# Mutating a minibinder against Pre-ComX modifying enzyme

Our target was the Pre-ComX modifying enzyme from Clostridium perfringens.

Target sequence: MYLKDFFNKDIQKILCWNIIIIYKNKQIFNGNINKKNIHTFFMKKEIQSLDIANTVLKIYLKEDDNNEKK

Starting binder sequence: SKAEKARLMRELIALLYKLQRRAARIVYPGLMKGAKTDAEQNEVIENMSQGKKKRILAFVLRHFLEEMREVREILRRLAA

Computed backbone of the complex, before any changes:
């Protein structure tokens, strides 16, 4: 499932989750999804995994070949 | 499948709302006392401070272990 498909309005409302998003082993987002925008580039990525730890939702995004431009 | 992931999303959302309401009625009974419907209870929680919302989530994680196993399983299946 794509990241954009996970973030519907109900998910955004439920607990105002602190969200960490990781792409290529780097944290590319940290904060509240109601106060910060996620860059469109990452919203089009597929979710690799979802994890809840210490009241934080961690989202790992899949790498894809579309990012490999020579 | 897309249909299965849509079903899993609905189940996740419903379960998280339910757990949030249960925890809030225990942790903040005075604030929840006047809210009689599920929708009213959700509204009271939505208007709470971030600190109160975090305490509600911490209570869910400590006290609803079986339900949180289901939450984590749904999350795993959504990412599969």
């Amino acid at each position: 499932m794509y990241l954009k498909d996970f973030f519907n309005k109900d998910i955004q409302k439920i607990l105002c989750w602190n969200i960490i998003i990781i792409y290529k082993n780097k944290q590319i987002f940290n904060g509240n999804i109601n106060k910060k925008n996620i860059h469109t580039f990452f919203m089009k990525k597929e979710i690799q995994s979802l994890d809840i730890a210490n009241t934080v939702l961690k989202i790992y995004l899949k790498e894809d070949d579309n990012n490999e431009k020579k | 499948s897309k249909a299965e992931k849509a079903r899993l999303m609905r189940e996740l959302i419903a379960l998280l709302y339910k757990l949030q309401r249960r925890a809030a009625r225990i942790v903040y009974p005075g604030l929840m006392k006047g809210a009689k419907t599920d929708a009213e209870q959700n509204e009271v929680i939505e208007n709470m401070s971030q600190g109160k919302k975090k305490r509600i989530l911490a209570f869910v994680l400590r006290h609803f272990l079986e339900e949180m196993r289901e939450v984590r399983e749904i999350l795993r299946r959504l990412a599969a």

Every structure and binding outcome here was computed by a model, and none was measured.

## 1. Tyr17Arg + Ala58Lys

We began with Tyr17Arg + Ala58Lys, which ranked better and became the working design. The binder's Tyr17 had hydrogen-bonded to target Asp10, and arginine made this a salt bridge, pairing opposite charges while still touching target Ile14. Binder Lys58 reached target Thr55, where alanine had made no lasting contact. Either mutation could have helped.

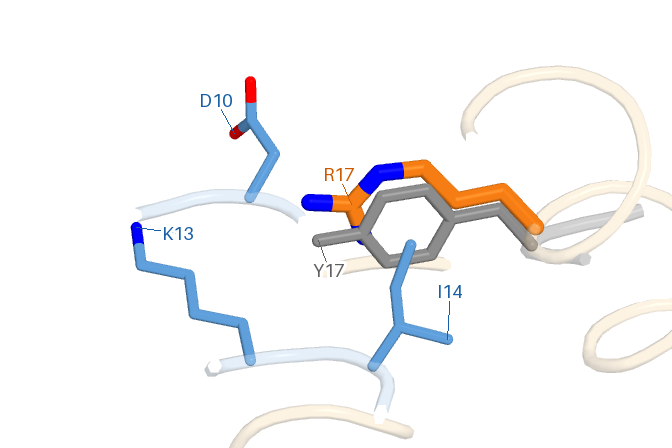
Tyr17Arg beside target Asp10, Lys13 and Ile14, with the old side chain gray, the new one orange and the target's residues blue. Each close-up shows one of several predicted models, with close polar atoms joined by dashes; a bond that most other predictions lack is treated as absent in the text.

## 2. Arg72Thr + Ala79Ser

Arg72Thr + Ala79Ser came out far behind in the prediction and was dropped. In the binder's fifth helix, Arg72 had grazed target Ile52 and Ala79 had rested against target Ser49. The model could not place the mutant reliably, so we had no new contacts to interpret.

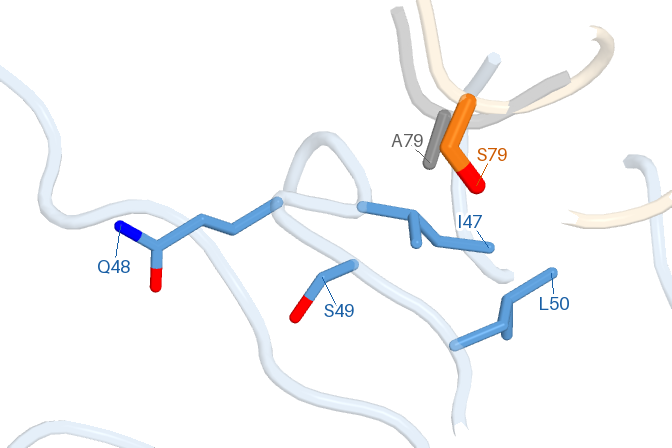
Ala79Ser beside target Ile47, Gln48, Ser49 and Leu50.

## 3. Ala23Gly + Leu61Glu

Next came Ala23Gly + Leu61Glu, a better predicted binder, and both mutations were kept. Binder Leu61 had simply leaned on target Thr55. Glutamate lay against target Asn54 and Thr55 and hydrogen-bonded to their backbone, as a leucine side chain cannot. Binder position 23 made no steady contact either way, so glutamate seemed the likelier contributor, though it was not tested alone.

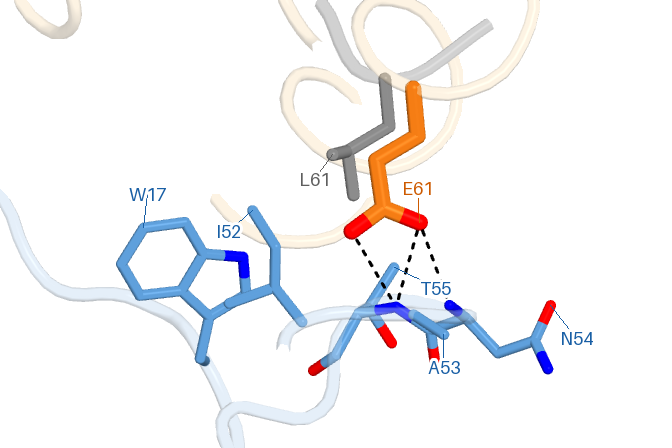
Leu61Glu with target Trp17 and Ile52 through Thr55.

## 4. Gln20Leu

Gln20Leu was superior by the score and joined the working design. The binder's glutamine had hydrogen-bonded to the backbone of target Ile14, a residue that leucine only brushed. That local change did not explain the gain. Shifts elsewhere may have mattered: binder Leu12 now met target Phe6, and binder Gln50 and Lys53 met target Trp17.

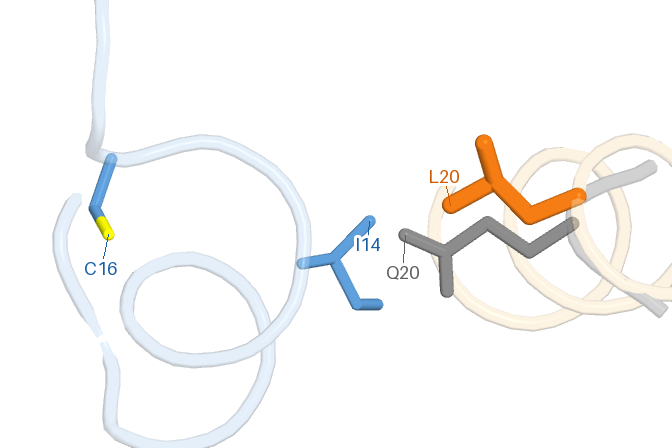
Gln20Leu near target Ile14 and Cys16.

## 5. Leu75His

With Leu75His, the design ranked far worse, and leucine stayed. Binder Leu75 had nestled against target Phe6, Leu50 and Ile52, whereas histidine lost Phe6. A polar ring was probably a poor partner for this hydrophobic patch.

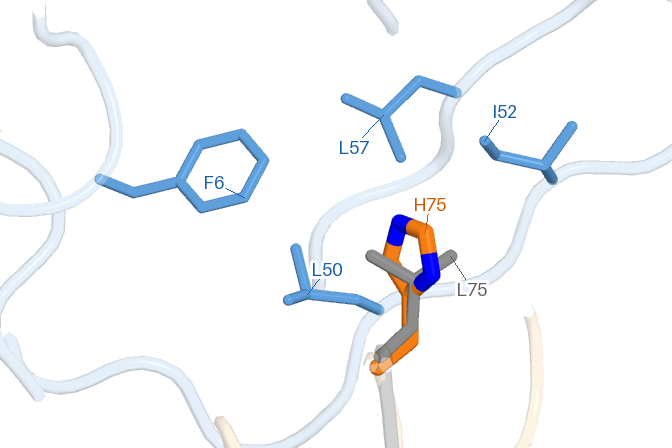
Leu75His among target Phe6, Leu50, Ile52 and Leu57.

## 6. Val71Phe

Val71Phe gave a poorer predicted binder and was set aside. Binder Val71 had hardly reached target Ile52, while phenylalanine pressed against both Ile52 and Trp17. But binder Arg17 lost its salt bridge to target Asp10, and binder Met9 left target Ile11. Accommodating the ring may have displaced the first helix.

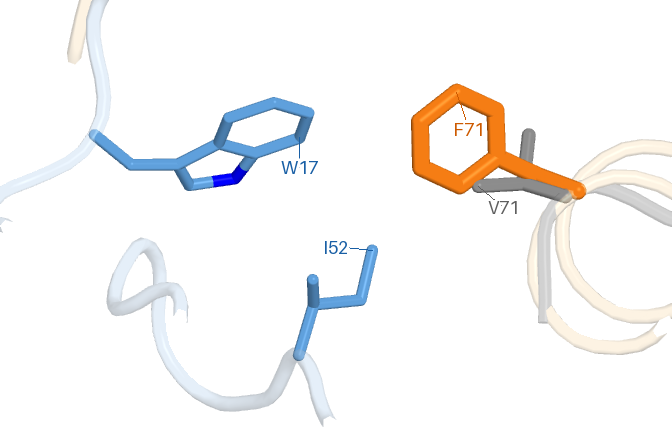
Val71Phe next to target Trp17 and Ile52.

## 7. Leu12Phe + Ile13Val

Leu12Phe + Ile13Val was inferior to the working design by the score. At binder position 12, phenylalanine kept target Phe6 and added Ile11 and Trp17. Next door, the shorter valine kept target Asp10 and Ile11 but lost Ile14. The cost could have come from that loss, from the ring's bulk, or from both.

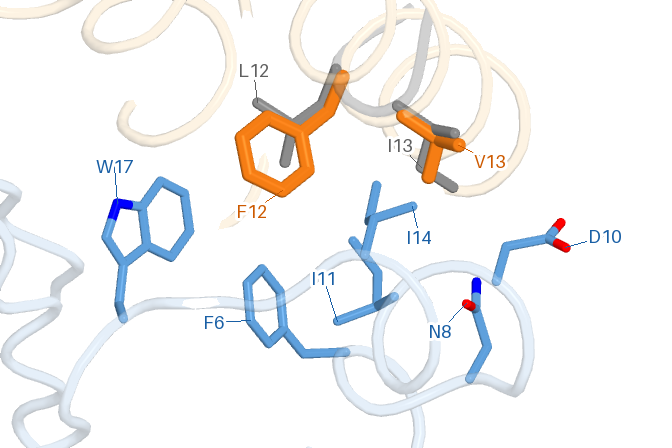
Leu12Phe + Ile13Val with target Phe6, Asp10, Ile11, Ile14 and Trp17.

## 8. Lys5Arg + Glu61Leu

The prediction put Lys5Arg + Glu61Leu far behind, and neither mutation was kept. Binder Arg5 settled against target Met1, which lysine had only skimmed. Restoring leucine at binder position 61 removed the hydrogen bonds to the backbone of target Asn54 and Thr55. Together with design 3, this suggested that those bonds mattered, although both comparisons included another mutation.

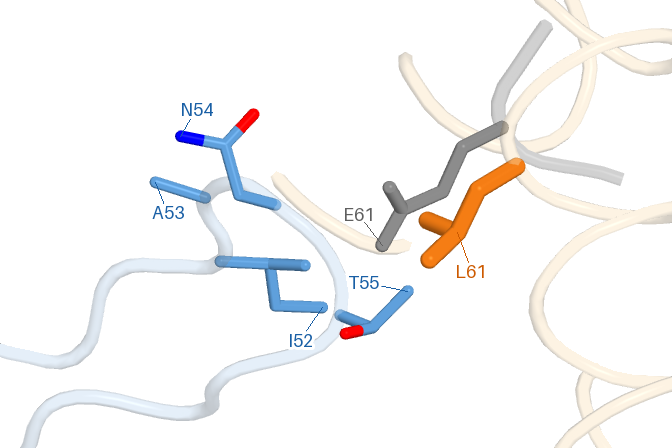
Glu61Leu beside target Ile52, Ala53, Asn54 and Thr55.

## 9. Leu57Ile + Glu61Asp

Leu57Ile + Glu61Asp ranked worse than the working design. Binder Ile57 stayed on target Trp17 but exchanged Thr55 for Cys16. Binder Asp61 hydrogen-bonded to target Trp17 and the Thr55 backbone, yet lost Asn54. Aspartate has glutamate's charge with one carbon less, so reach may have been the problem, though the isoleucine could also have contributed.

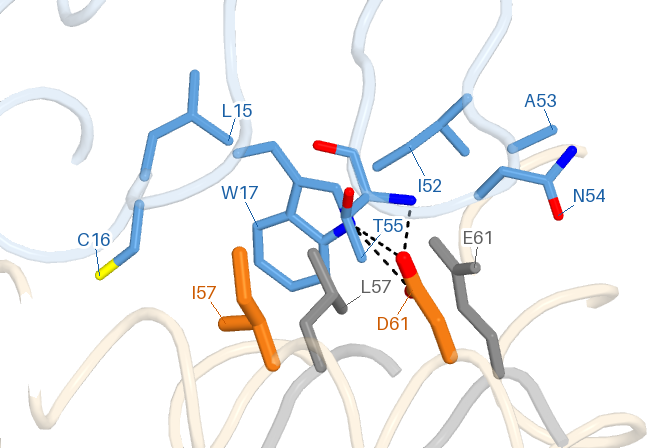
Leu57Ile + Glu61Asp with target Cys16, Trp17, Asn54 and Thr55.

## 10. Met9Thr + Ala79Leu

Then came Met9Thr + Ala79Leu, a far poorer predicted binder that went no further. Binder Met9 had spanned target Met1, Phe6 and Ile11, while the short, polar threonine merely grazed Asn8. Binder Leu79 added target Ile47 and Leu50 to the Ser49 contact. Plausibly, that could not replace methionine's hydrophobic packing.

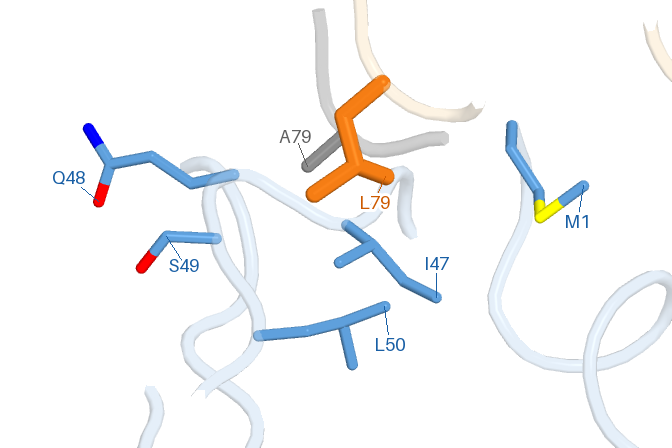
Ala79Leu near target Met1 and Ile47 through Leu50.

## 11. Arg72His + Ala79Gln

By the score, Arg72His + Ala79Gln was far inferior and was discarded. In the working design, binder Arg72 hydrogen-bonded to the backbone of target Ile52; histidine offered only packing. Binder Gln79 gained a hydrogen bond to the backbone of target Leu50, but binder Leu75 lost target Phe6. So a new hydrogen bond was no guarantee of progress.

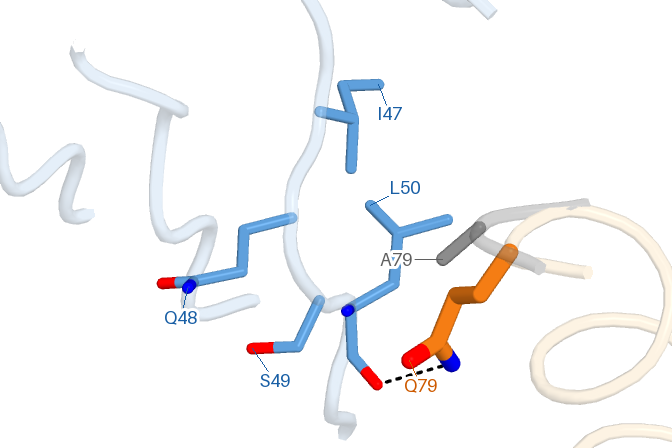
Ala79Gln alongside target Ile47, Gln48, Ser49 and Leu50.

## 12. Leu75Tyr + Leu78Val

Leu75Tyr + Leu78Val came out far behind the working design in the prediction. Binder Tyr75 kept leucine's partners and added the target's Leu57, and binder Val78 still touched target Met1. Binder Leu12 did lose target Phe6, perhaps through crowding, but the contacts did not readily explain so large a drop.

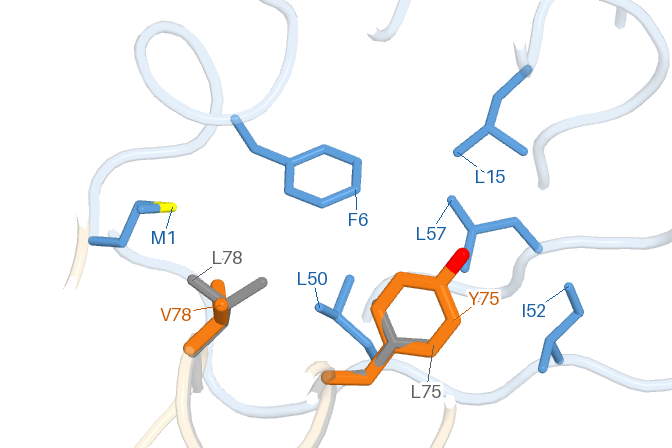
Leu75Tyr + Leu78Val with target Met1, Phe6, Leu50, Ile52 and Leu57.

## 13. Leu16Tyr + Lys54Arg

The design with Leu16Tyr + Lys54Arg ranked worse and was not adopted. Binder Tyr16 kept target Ile14 and Leu15 and added Ile52. Where binder Lys54 had touched target Thr55, arginine hydrogen-bonded to it and reached Trp17. Meanwhile, binder Leu12 and Arg17 lost their packing against target Phe6 and Asp10, respectively. The larger side chains may have disturbed the fit.

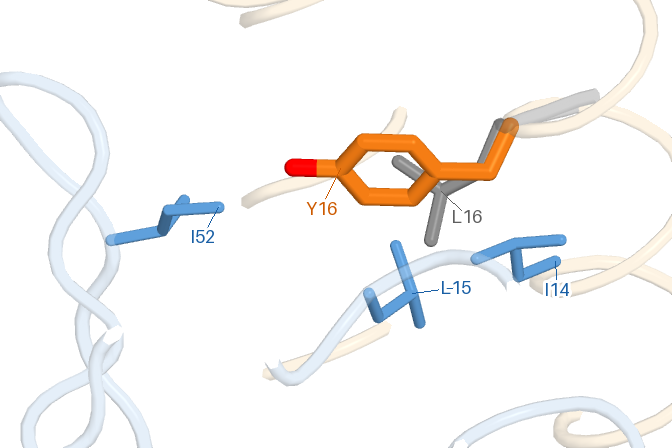
Leu16Tyr beside target Ile14, Leu15 and Ile52.

## 14. Glu46Arg + Leu75Ala

Glu46Arg + Leu75Ala made a much poorer predicted binder than the working design. Binder Glu46 had lain against target Lys13, which arginine scarcely touched, perhaps because like charges repel. The small binder Ala75 kept target Leu50 but lost Phe6 and Ile52. The salt bridge from binder Arg17 disappeared too, leaving us several possible causes.

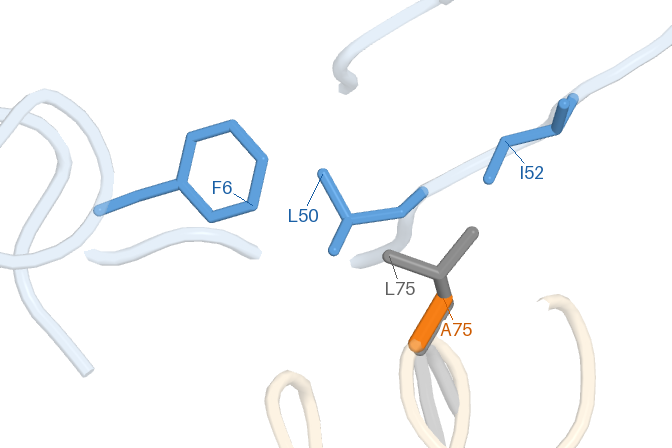
Leu75Ala with target Phe6, Leu50 and Ile52.

## 15. Arg17Gln + Leu75Ile

Arg17Gln + Leu75Ile ranked far worse, so the working design stood. Neutral glutamine at binder position 17 kept target Ile14 but gave up the salt bridge to Asp10. Binder Ile75 lost target Phe6. Isoleucine matches leucine in size but branches nearer the backbone, so shape may have mattered alongside the lost charge.

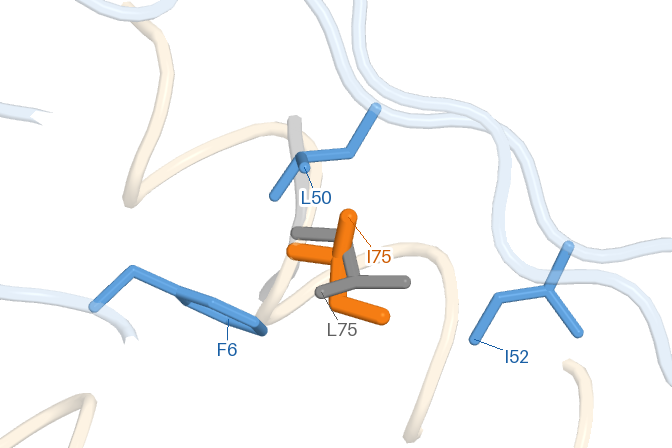
Leu75Ile among target Phe6, Leu50 and Ile52.

## 16. Leu12Gln + Leu78Phe

Leu12Gln + Leu78Phe was far inferior by the score and was dropped. Binder Leu12 had touched target Phe6, and binder Leu78 target Met1. No trustworthy arrangement emerged for the mutant, so blaming glutamine's polarity or phenylalanine's bulk would have been a guess.

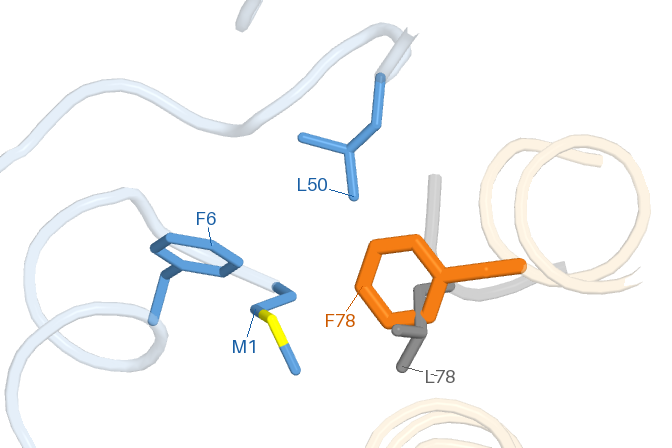
Leu78Phe near target Met1, Phe6 and Leu50.

## 17. Leu12Tyr + Leu75Trp

In the prediction, Leu12Tyr + Leu75Trp came out far behind the working design. Both binder leucines had rested on target Phe6. Large aromatic rings may have overfilled that space, but the mutant's placement was too uncertain to tell.

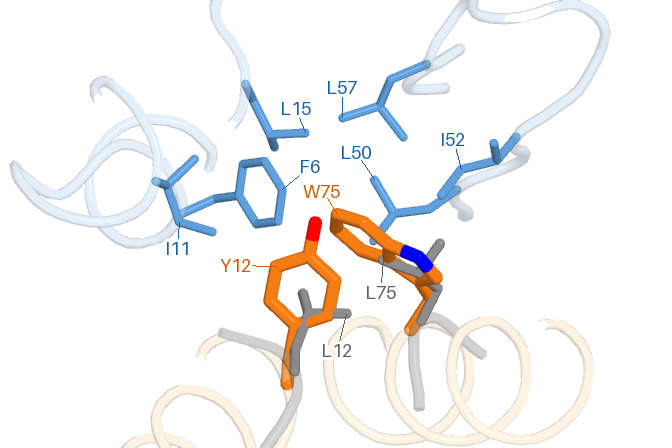
Leu12Tyr + Leu75Trp with target Phe6, Ile11, Leu15, Leu50 and Ile52.

## 18. Lys54Asn

Lys54Asn was a poorer predicted binder, and lysine was retained. Both side chains touched target Thr55, although binder Leu12 lost target Phe6 in the mutant. Lysine's length may have helped, but the local contacts did not explain the difference.

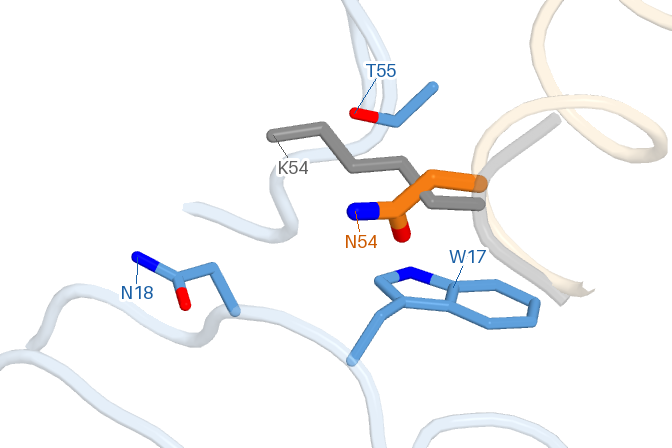
Lys54Asn beside target Trp17, Asn18 and Thr55.

## What the predictions favored

The best overall was design 4, carrying Tyr17Arg + Gln20Leu + Ala23Gly + Ala58Lys + Leu61Glu. It ranked far better than the starting binder, and its interface was predicted with confidence.

Final binder sequence: SKAEKARLMRELIALLRKLLRRGARIVYPGLMKGAKTDAEQNEVIENMSQGKKKRILKFVERHFLEEMREVREILRRLAA

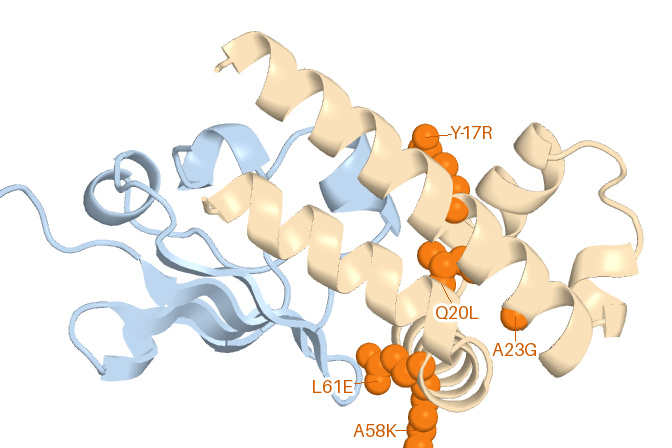
The whole final complex, with the target pale blue, the binder pale orange and the side chains that differ from the start as orange spheres.

So what did this target want? The predictions favored medium-sized hydrophobic side chains around target Phe6: binder Met9, Leu12 and especially Leu75, which also covered target Leu50 and Ile52. Every design that replaced Leu75 ranked far worse, although only histidine was tested alone. Binder Ile13 and Leu16 extended this surface to target Ile14, while binder Leu57 met target Trp17 and binder Leu78 met target Met1.

Around that core, the favored binder had long, charged side chains: Arg17 for target Asp10, Glu61 for the backbone of target Asn54 and Thr55, Arg72 for the backbone of target Ile52, and Lys54 and Lys58 against target Thr55. Most of that evidence came from paired mutations. Leucine was preferred to glutamine at binder position 20, and no design that replaced the small binder Ala79 came out ahead.

The changes to avoid, by these predictions, were shrinking the core residues, making them polar, or introducing aromatic bulk. Larger side chains often gained contacts locally while others slipped away, so each mutation had to be judged across the whole interface.